Side-chain choices in a minibinder against a CinA domain

The target was a CinA C-terminal domain-containing protein from Sphingobacterium, and the sequence used may represent just one domain of it.

Target sequence: MELDKEVIQRIGKLLDRKTVATAESVTAGQLQFMLSQIENAAVNFKGGITAYTLEEKVNLLGIDEDEARASDCVSSQITEDMALQASHLFNADFGIGVTGYATPVEESHFKLYAYFAISYNMQIIVSEKIELNKSFLGAKAQQKYGENILVAFESILAKLFE

The site was mostly helical, with adjoining loops and a short stretch of strand. The 91-residue minibinder faced it with its second and third helices.

Starting binder: MRALMLAYLEEIVALARRLLADAGPADERRFRRLYRFSRLFLREFEGTRDEERSERIYENLVRYALFNFPDLPEIRRLGRRFERLFARERQ

Predicted starting complex, target first:
């Protein structure tokens, strides 16, 4: 596991009995996998969806098709909607949404970045951009996005509950 | 109960449409999101007969509206309507 096990277990402790769900694209299940590592994860982790294509984001998560096409599915607004839909669809207290680029492509102007958002009680409480050096290409980028997002999740949980 | 929730969801869609139509630049994005979510939640509500799920759909839309538009009297009225509907049911 790339992420510090102490971070994951602190997330579980800070959540106490509150729940989280995910809507992923670029991370392709990294968040779901990492959150499943919480001790007694069935208390906190409701599950997640990986919606990798535009069509699946529209069909499964209700993302606006025109907005998705205009942004190549990569924007703060798209991830905020994904985070809200994750919490709603799984009946979770928290939702985490993420979309971005793990390889340099023309649509990203050959850069590696992702947007992510965290919702709580149907309100967006975190909405940020992660930029990566190209040394994190492909699977390394996917893992690094997941790690950064869960560090941010731990941080906001500490602010809310400590 | 279900008929009232449906009527109230339809009213939220109509309110969101009006808010978006009259929105200035600072509010356009957030009213568009309210309009889109209200339509989506109404469709989801119409697609289920499960009572618990129906109530959750309605509650989540009201909660979204209250937390994201606390300054609008029409939105605060939605919250009071929600409280009265479920307070009466629990009595």
């Amino acid at each position: 596991m790339e992420l510090d096990k102490e971070v994951i277990q602190r997330i579980g402790k800070l959540l106490d009995r509150k729940t989280v769900a995910t809507a992923e694209s670029v991370t392709a299940g990294q968040l779901q996998f990492m959150l499943s590592q919480i001790e007694n994860a069935a208390v906190n982790f409701k599950g997640g969806i990986t919606a990798y294509t535009l069509e699946e984001k529209v069909n499964l998560l209700g993302i606006d098709e025109d907005e998705a096409r205009a942004s190549d599915c990569v924007s703060s607004q798209i991830t905020e909607d994904m985070a809200l839909q994750a919490s709603h669809l799984f009946n979770a207290d928290f939702g985490i949404g993420v979309t971005g680029y793990a390889t340099p492509v023309e649509e990203s102007h050959f850069k590696l970045y992702a947007y992510f958002a965290i919702s709580y009680n149907m309100q967006i409480i975190v909405s940020e951009k992660i930029e990566l050096n190209k040394s994190f290409l492909g699977a390394k980028a996917q893992q690094k996005y997941g790690e950064n997002i869960l560090v941010a999740f731990e941080s906001i949980l500490a602010k809310l509950f400590e | 109960m279900r008929a009232l929730m449906l009527a109230y969801l339809e009213e939220i869609v109509a309110l969101a449409r009006r808010l978006l139509a009259d929105a200035g630049p600072a509010d356009e994005r957030r009213f568009r999101r309210l309009y889109r979510f209200s339509r989506l939640f109404l469709r989801e509500f119409e697609g289920t007969r499960d009572e618990e799920r129906s109530e959750r759909i309605y509650e989540n839309l009201v909660r979204y509206a209250l937390f994201n538009f606390p300054d609008l009297p029409e939105i605060r009225r939605l919250g009071r309507r929600f409280e009265r509907l479920f307070a009466r049911e629990r009595q």

At the outset, the binder's second helix ran past target D64, Q77, E80, D81, L84 and H88, while its third met target L84, H88, N91 and N121 to Q123. All structures and binding changes here came from a computational model, not from measurement. Every replacement was made in the binder, and each design was built on and compared with the best so far, called the incumbent.

The first design combined R32→K, N60→S, F67→N and P70→S, and was predicted to enhance affinity. F67 had rested against target N121 and Q123, whereas N67 hydrogen-bonded to the backbone of N121 and, through its own backbone, to Q123. S60 preserved a hydrogen bond to target H88, and K32 and S70 made no lasting contact. A polar side chain plausibly suited the exposed target backbone, though no replacement was tested alone. This design became the incumbent.

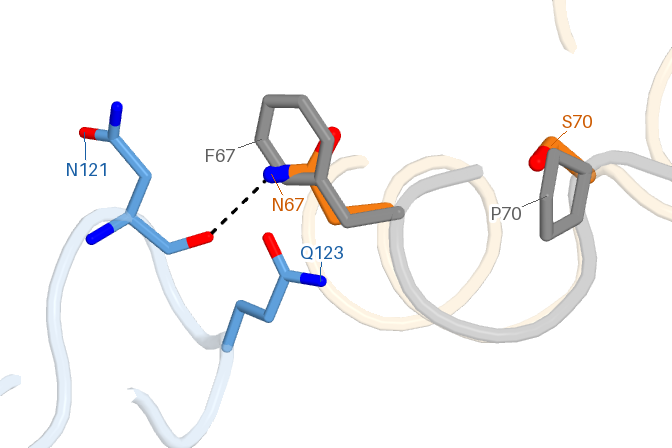
F67→N and P70→S with target N121 and Q123; in the close-ups, old side chains are gray, new ones orange and target residues blue. Dashes in these pictures mark polar contacts in a single prediction; the description keeps to bonds found in a majority of the models.

All told, the design with F37→P, F41→Y and E44→D was predicted to bind far more weakly. F37 had lain against target D81 and L84, F41 against H88 and M122, and E44 had hydrogen-bonded to H88. No reliable complex emerged, perhaps because proline disrupts helices and aspartate has less reach than glutamate.

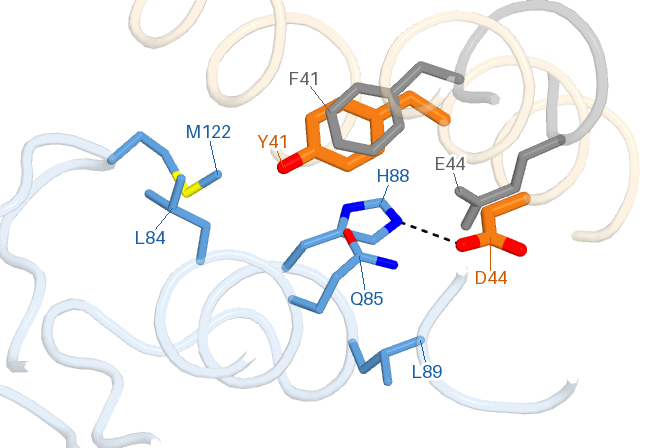
F41→Y and E44→D with target L84, Q85, H88, L89 and M122.

When A26→E, F41→L and R56→N were applied, modelled binding strengthened. L41 stayed against target H88 but gave up M122, which binder F37 now touched in place of D81 and L84. N56 only grazed the target, where R56 had leaned on N91, and E26 stayed clear. Binder R29 and R36 gained salt bridges to target E80 and E67, so the benefit may have been indirect. All three replacements were kept.

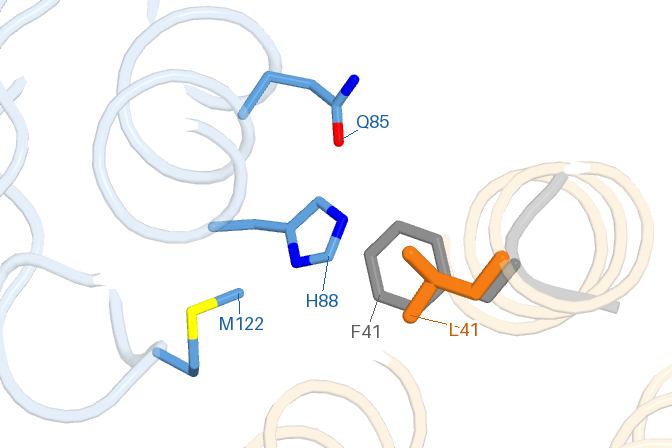
F41→L with target Q85, H88 and M122.

Carrying R33→T, R36→H, I57→H and Y64→Q, the binder was expected to bind much less readily. It had no dependable pose. R33 had paired with target E80 and D81, and R36 with E67, while I57 and Y64 had covered target H88, L84 and M122. Losing positive charge and nonpolar surface together probably cost too much.

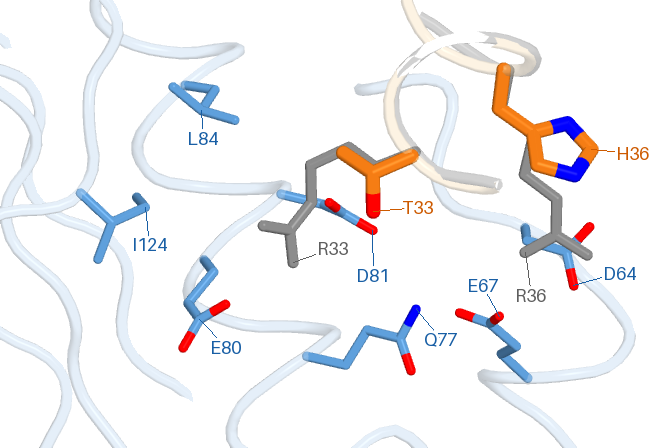
R33→T and R36→H, laid onto the incumbent's pose, with target D64, E67, E80 and D81.

After Y64→L alone, predicted affinity was higher. Tyrosine had touched target L84 and M122, and leucine kept only M122. However, binder R33 and F37 now reached L84, and F37 also met Q85. The smaller side chain apparently let its neighbors settle onto the target helix. This design became the incumbent.

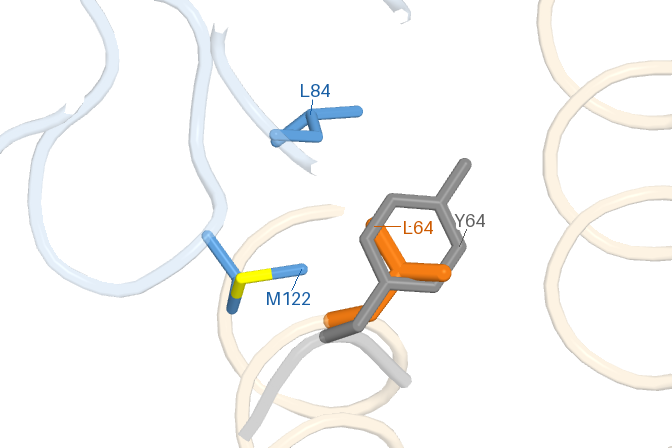
Y64→L with target L84 and M122.

Together, L40→I, I57→L and S60→R reduced the computed affinity. I40 lost leucine's contact with target G62, and L57 only brushed H88. R60 formed hydrogen bonds with target S87, N91 and A92, but not the one serine had made to H88. New hydrogen bonds seemingly did not make up for a looser fit at H88 and G62.

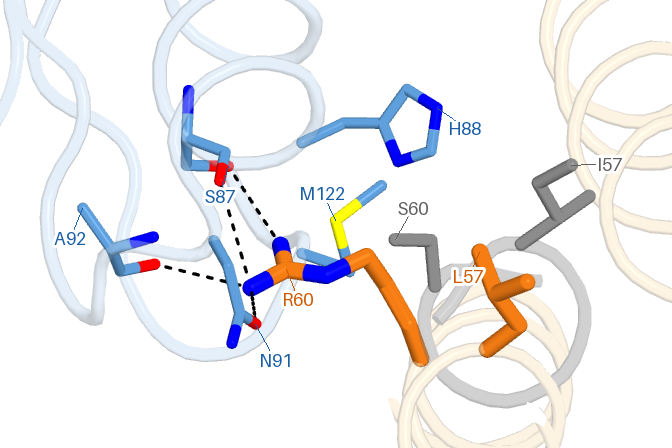
S60→R and I57→L with target S87, H88, N91 and A92.

Overall, the design with R33→K, L40→V and R63→E was predicted to bind much more weakly. K33 still formed salt bridges to target E80 and D81 but no longer lay against E80 and L84. V40 scarcely reached target G62, and binder N67 lost its hydrogen bond to Q123. E63 kept arginine's contacts, though it brought negative charge toward an acidic target. Any of these could have contributed.

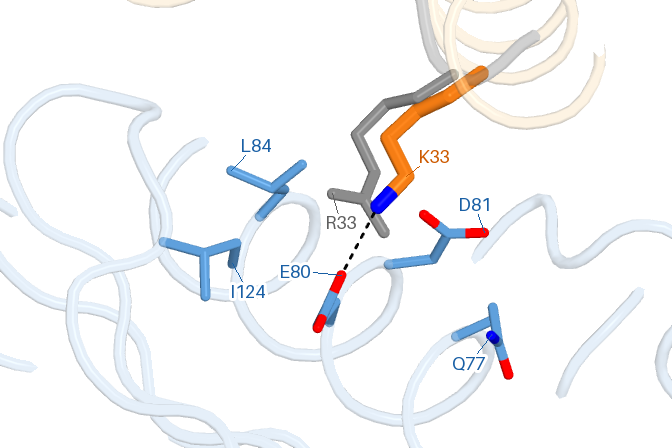
R33→K with target Q77, E80, D81 and L84.

With F37→D, the modelled interaction weakened sharply. The phenyl ring had sat among target L84, Q85, H88 and M122, and with aspartate there was no credible complex. This single replacement suggested that the largely nonpolar patch could not accept a small charged group in place of the ring.

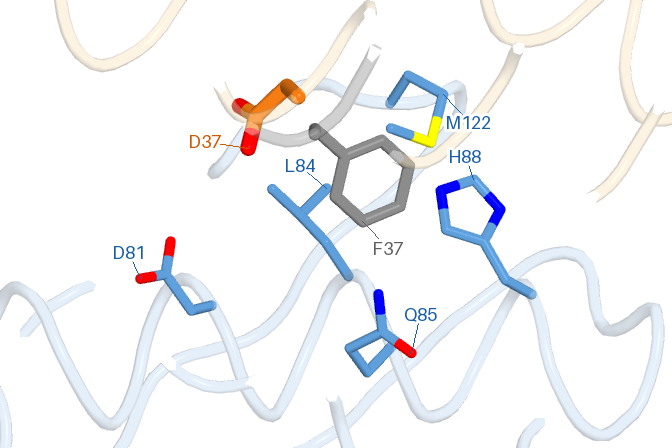
F37→D with target D81, L84, Q85, H88 and M122.

Given G24→P, L40→R, L61→Q and R80→E, the binder was predicted to engage the target far less readily. Of the original residues only L40 had touched the target, at G62, and the new pose was too uncertain to read. The contacts did not explain the result, and the other replacements may have disturbed the binder's own fold.

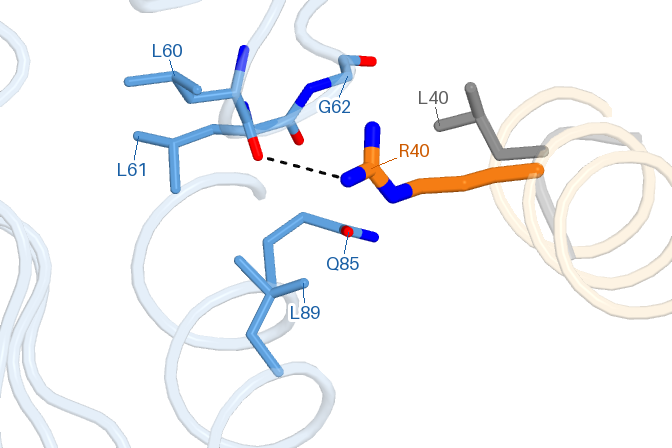
L40→R with target L60, L61, G62, Q85 and L89.

After R33→Y, R36→K and N68→D, expected affinity was much lower. The arginines had paired with target E80, D81, D64 and E67, and N68 had hydrogen-bonded to the backbone of M122. No trustworthy pose remained. Tyrosine cannot form a salt bridge, and aspartate lacks asparagine's hydrogen-bond donor, so either loss might have mattered.

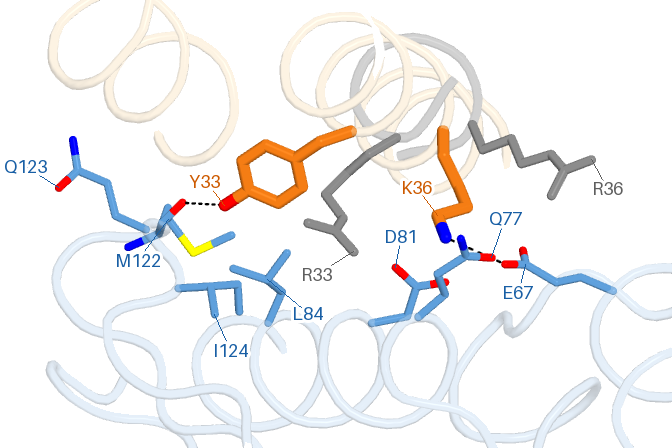
R33→Y and R36→K with target E67, Q77, D81 and L84.

The single replacement R63→M was roughly neutral for predicted affinity. Methionine lay against target N121 and M122 just as arginine had, suggesting that this position used the length of the side chain more than its positive charge. The incumbent stayed.

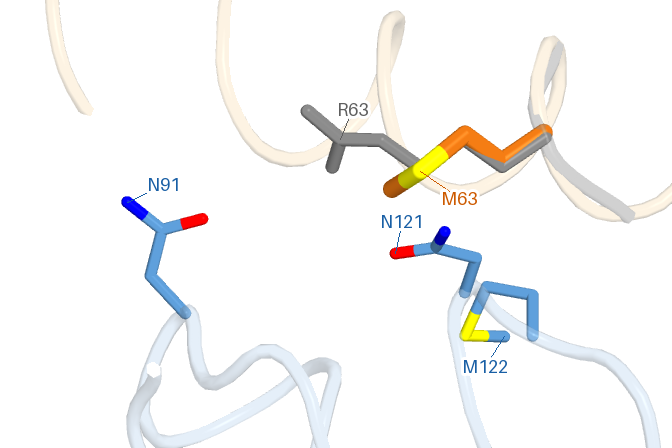
R63→M with target N91, N121 and M122.

Taken together, R33→V, E44→D, L64→E and N67→H gave far weaker computed binding. The model could not place this binder with confidence. The replacements removed the charge facing target E80 and D81, shortened the partner of H88, put an acid beside M122 and altered the partner of N121, so no single cause could be assigned.

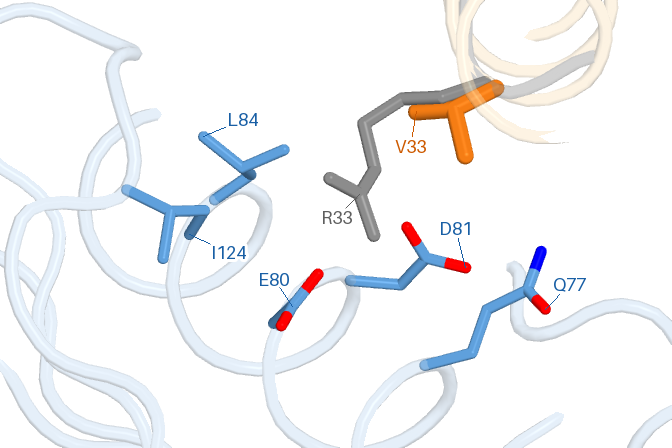
R33→V, laid onto the incumbent's pose, with target E80, D81 and L84.

When E44→V, I57→K and R63→L were applied, predicted binding fell steeply. No convincing complex formed. Valine could not reproduce the hydrogen bond from E44 to target H88, and lysine put a charge where I57 had touched that same ring. These seemed likelier causes than L63, since the position facing target N121 and M122 had tolerated methionine.

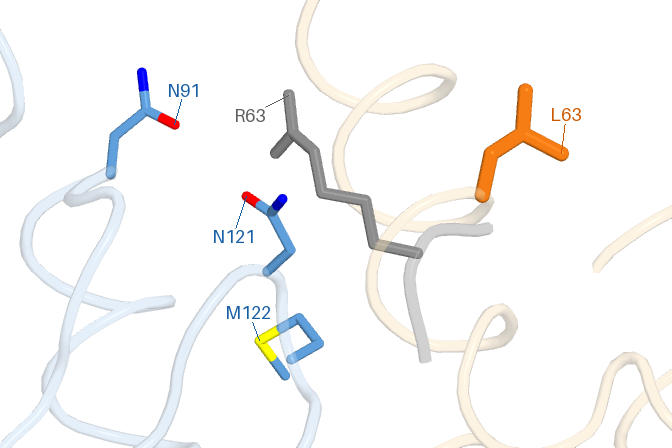
R63→L, laid onto the incumbent's pose, with target N91, N121 and M122.

With L41→S, E44→Q and L64→I, the binder was expected to bind far less readily. S41 traded leucine's packing on target H88 for a hydrogen bond, Q44 lost glutamate's bond to that residue, and I64 touched both H88 and M122. Binder L40, I57 and R63 slipped off target G62, H88 and M122, respectively. A new polar contact apparently could not replace the close fit.

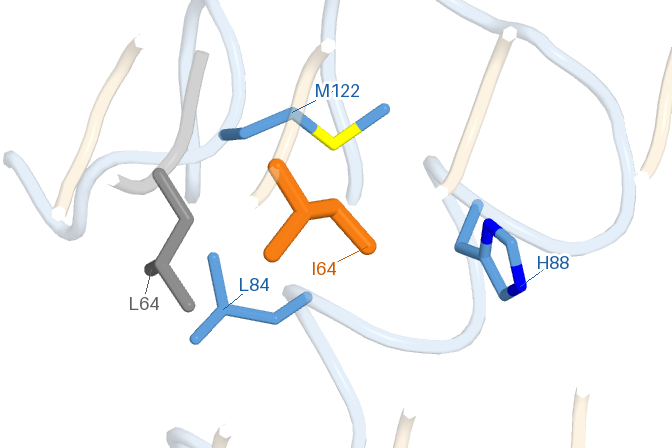
L64→I with target L84, H88 and M122.

After F86→V, predicted affinity was about the same. This position lay in the binder's fourth helix, and neither side chain made steady contact with the target. The replacement was not kept.

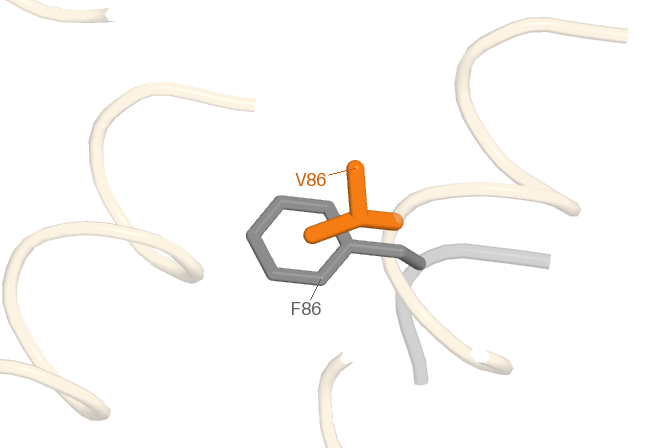
F86→V, with no target residue close enough to be drawn.

The combination of N56→H, S60→K, R63→M and R77→A lowered modelled affinity. H56 gained a hydrogen bond to target N91, M63 kept the old contacts, and position 77 remained out of contact. K60 bonded to target S87 and A92 instead of H88, while binder L40 lost G62. As with arginine earlier, a long basic residue at position 60 seemed to suit H88 poorly.

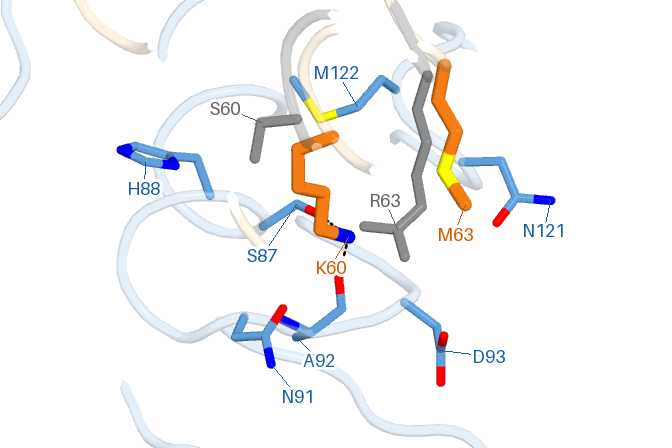
S60→K and R63→M with target S87, H88, A92, N121 and M122.

In sum, the design with K32→Y, E44→Q, R63→Y and L64→H was predicted to bind far more weakly. Its pose was unreliable. K32 had only skimmed target E67, so altering the partner of H88 and putting rings in place of the side chains against M122 were the more plausible causes.

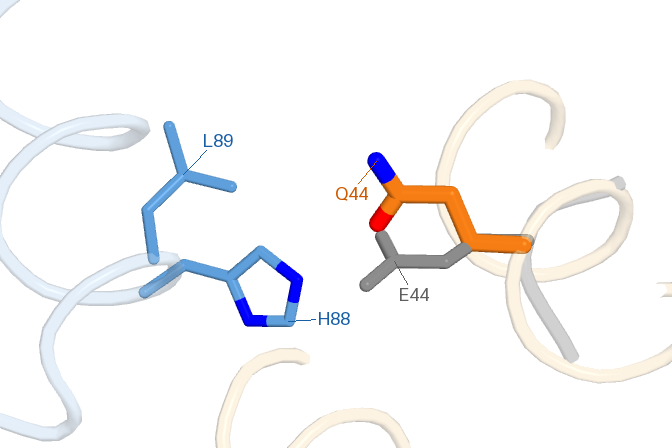
E44→Q, laid onto the incumbent's pose, with target H88 and L89.

When L40→R, V62→A and R63→M were applied, predicted binding strengthened. R40 kept leucine's contact with target G62 and added hydrogen bonds to the backbone of N59 and L60, where carbonyls near a helix end would suit arginine. Binder K32 gained a salt bridge to target D64. A62 made no contact and R63→M had been neutral alone, which pointed to R40 without isolating it. Its earlier failure probably reflected the accompanying replacements. All three were kept.

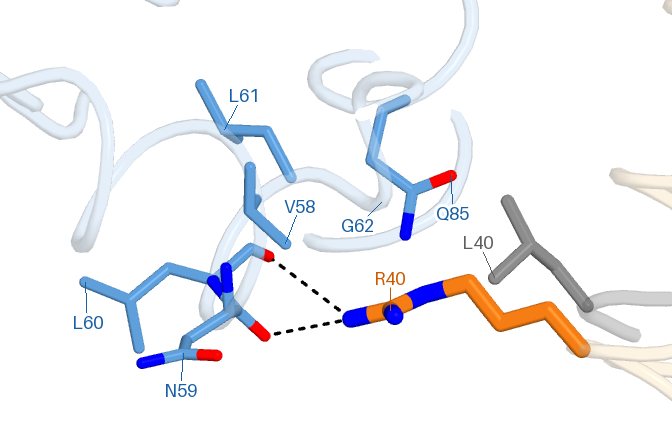
L40→R with target N59, L60, L61 and G62.

That design was the best overall, with a confidently modelled interface and far stronger predicted binding than the start. It carried A26→E, R32→K, L40→R, F41→L, R56→N, N60→S, V62→A, R63→M, Y64→L, F67→N, N68 unchanged beside it, and P70→S.

Final binder: MRALMLAYLEEIVALARRLLADAGPEDERRFKRLYRFSRRLLREFEGTRDEERSENIYESLAMLALNNFSDLPEIRRLGRRFERLFARERQ

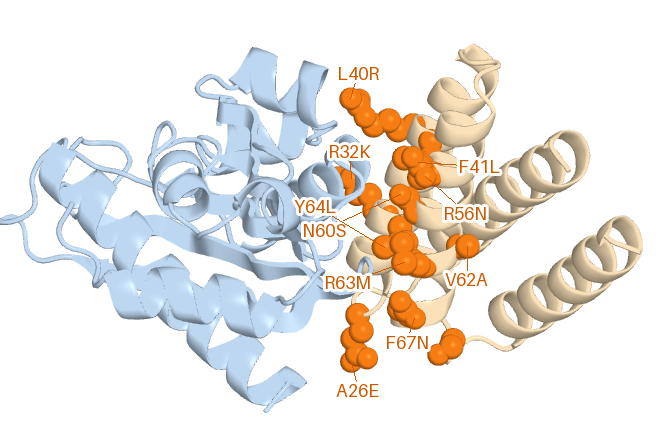
The final complex, with the target pale blue, the binder pale orange and side chains that differ from the start as orange spheres.

For this target, the predictions favored a nonpolar center with charged and polar edges. Binder F37 and L64 covered the patch around target L84 and M122, with leucine preferred to tyrosine at 64 and either methionine or arginine acceptable at 63. Target H88 was best surrounded by nonpolar L41 and I57 and hydrogen-bonded by E44 and a small S60. The acidic target residues D64, E67, E80 and D81 were matched by binder R29, K32, R33 and R36, while exposed target backbone was served by R40 on one side and N67 and N68 on the other.

The predictions argued most directly against aspartate at binder position 37. They also disfavored replacing R33 or E44, even conservatively, putting long basic residues at 60, and putting polar ones at 57 or 64, although those lessons came only from designs with several replacements at once.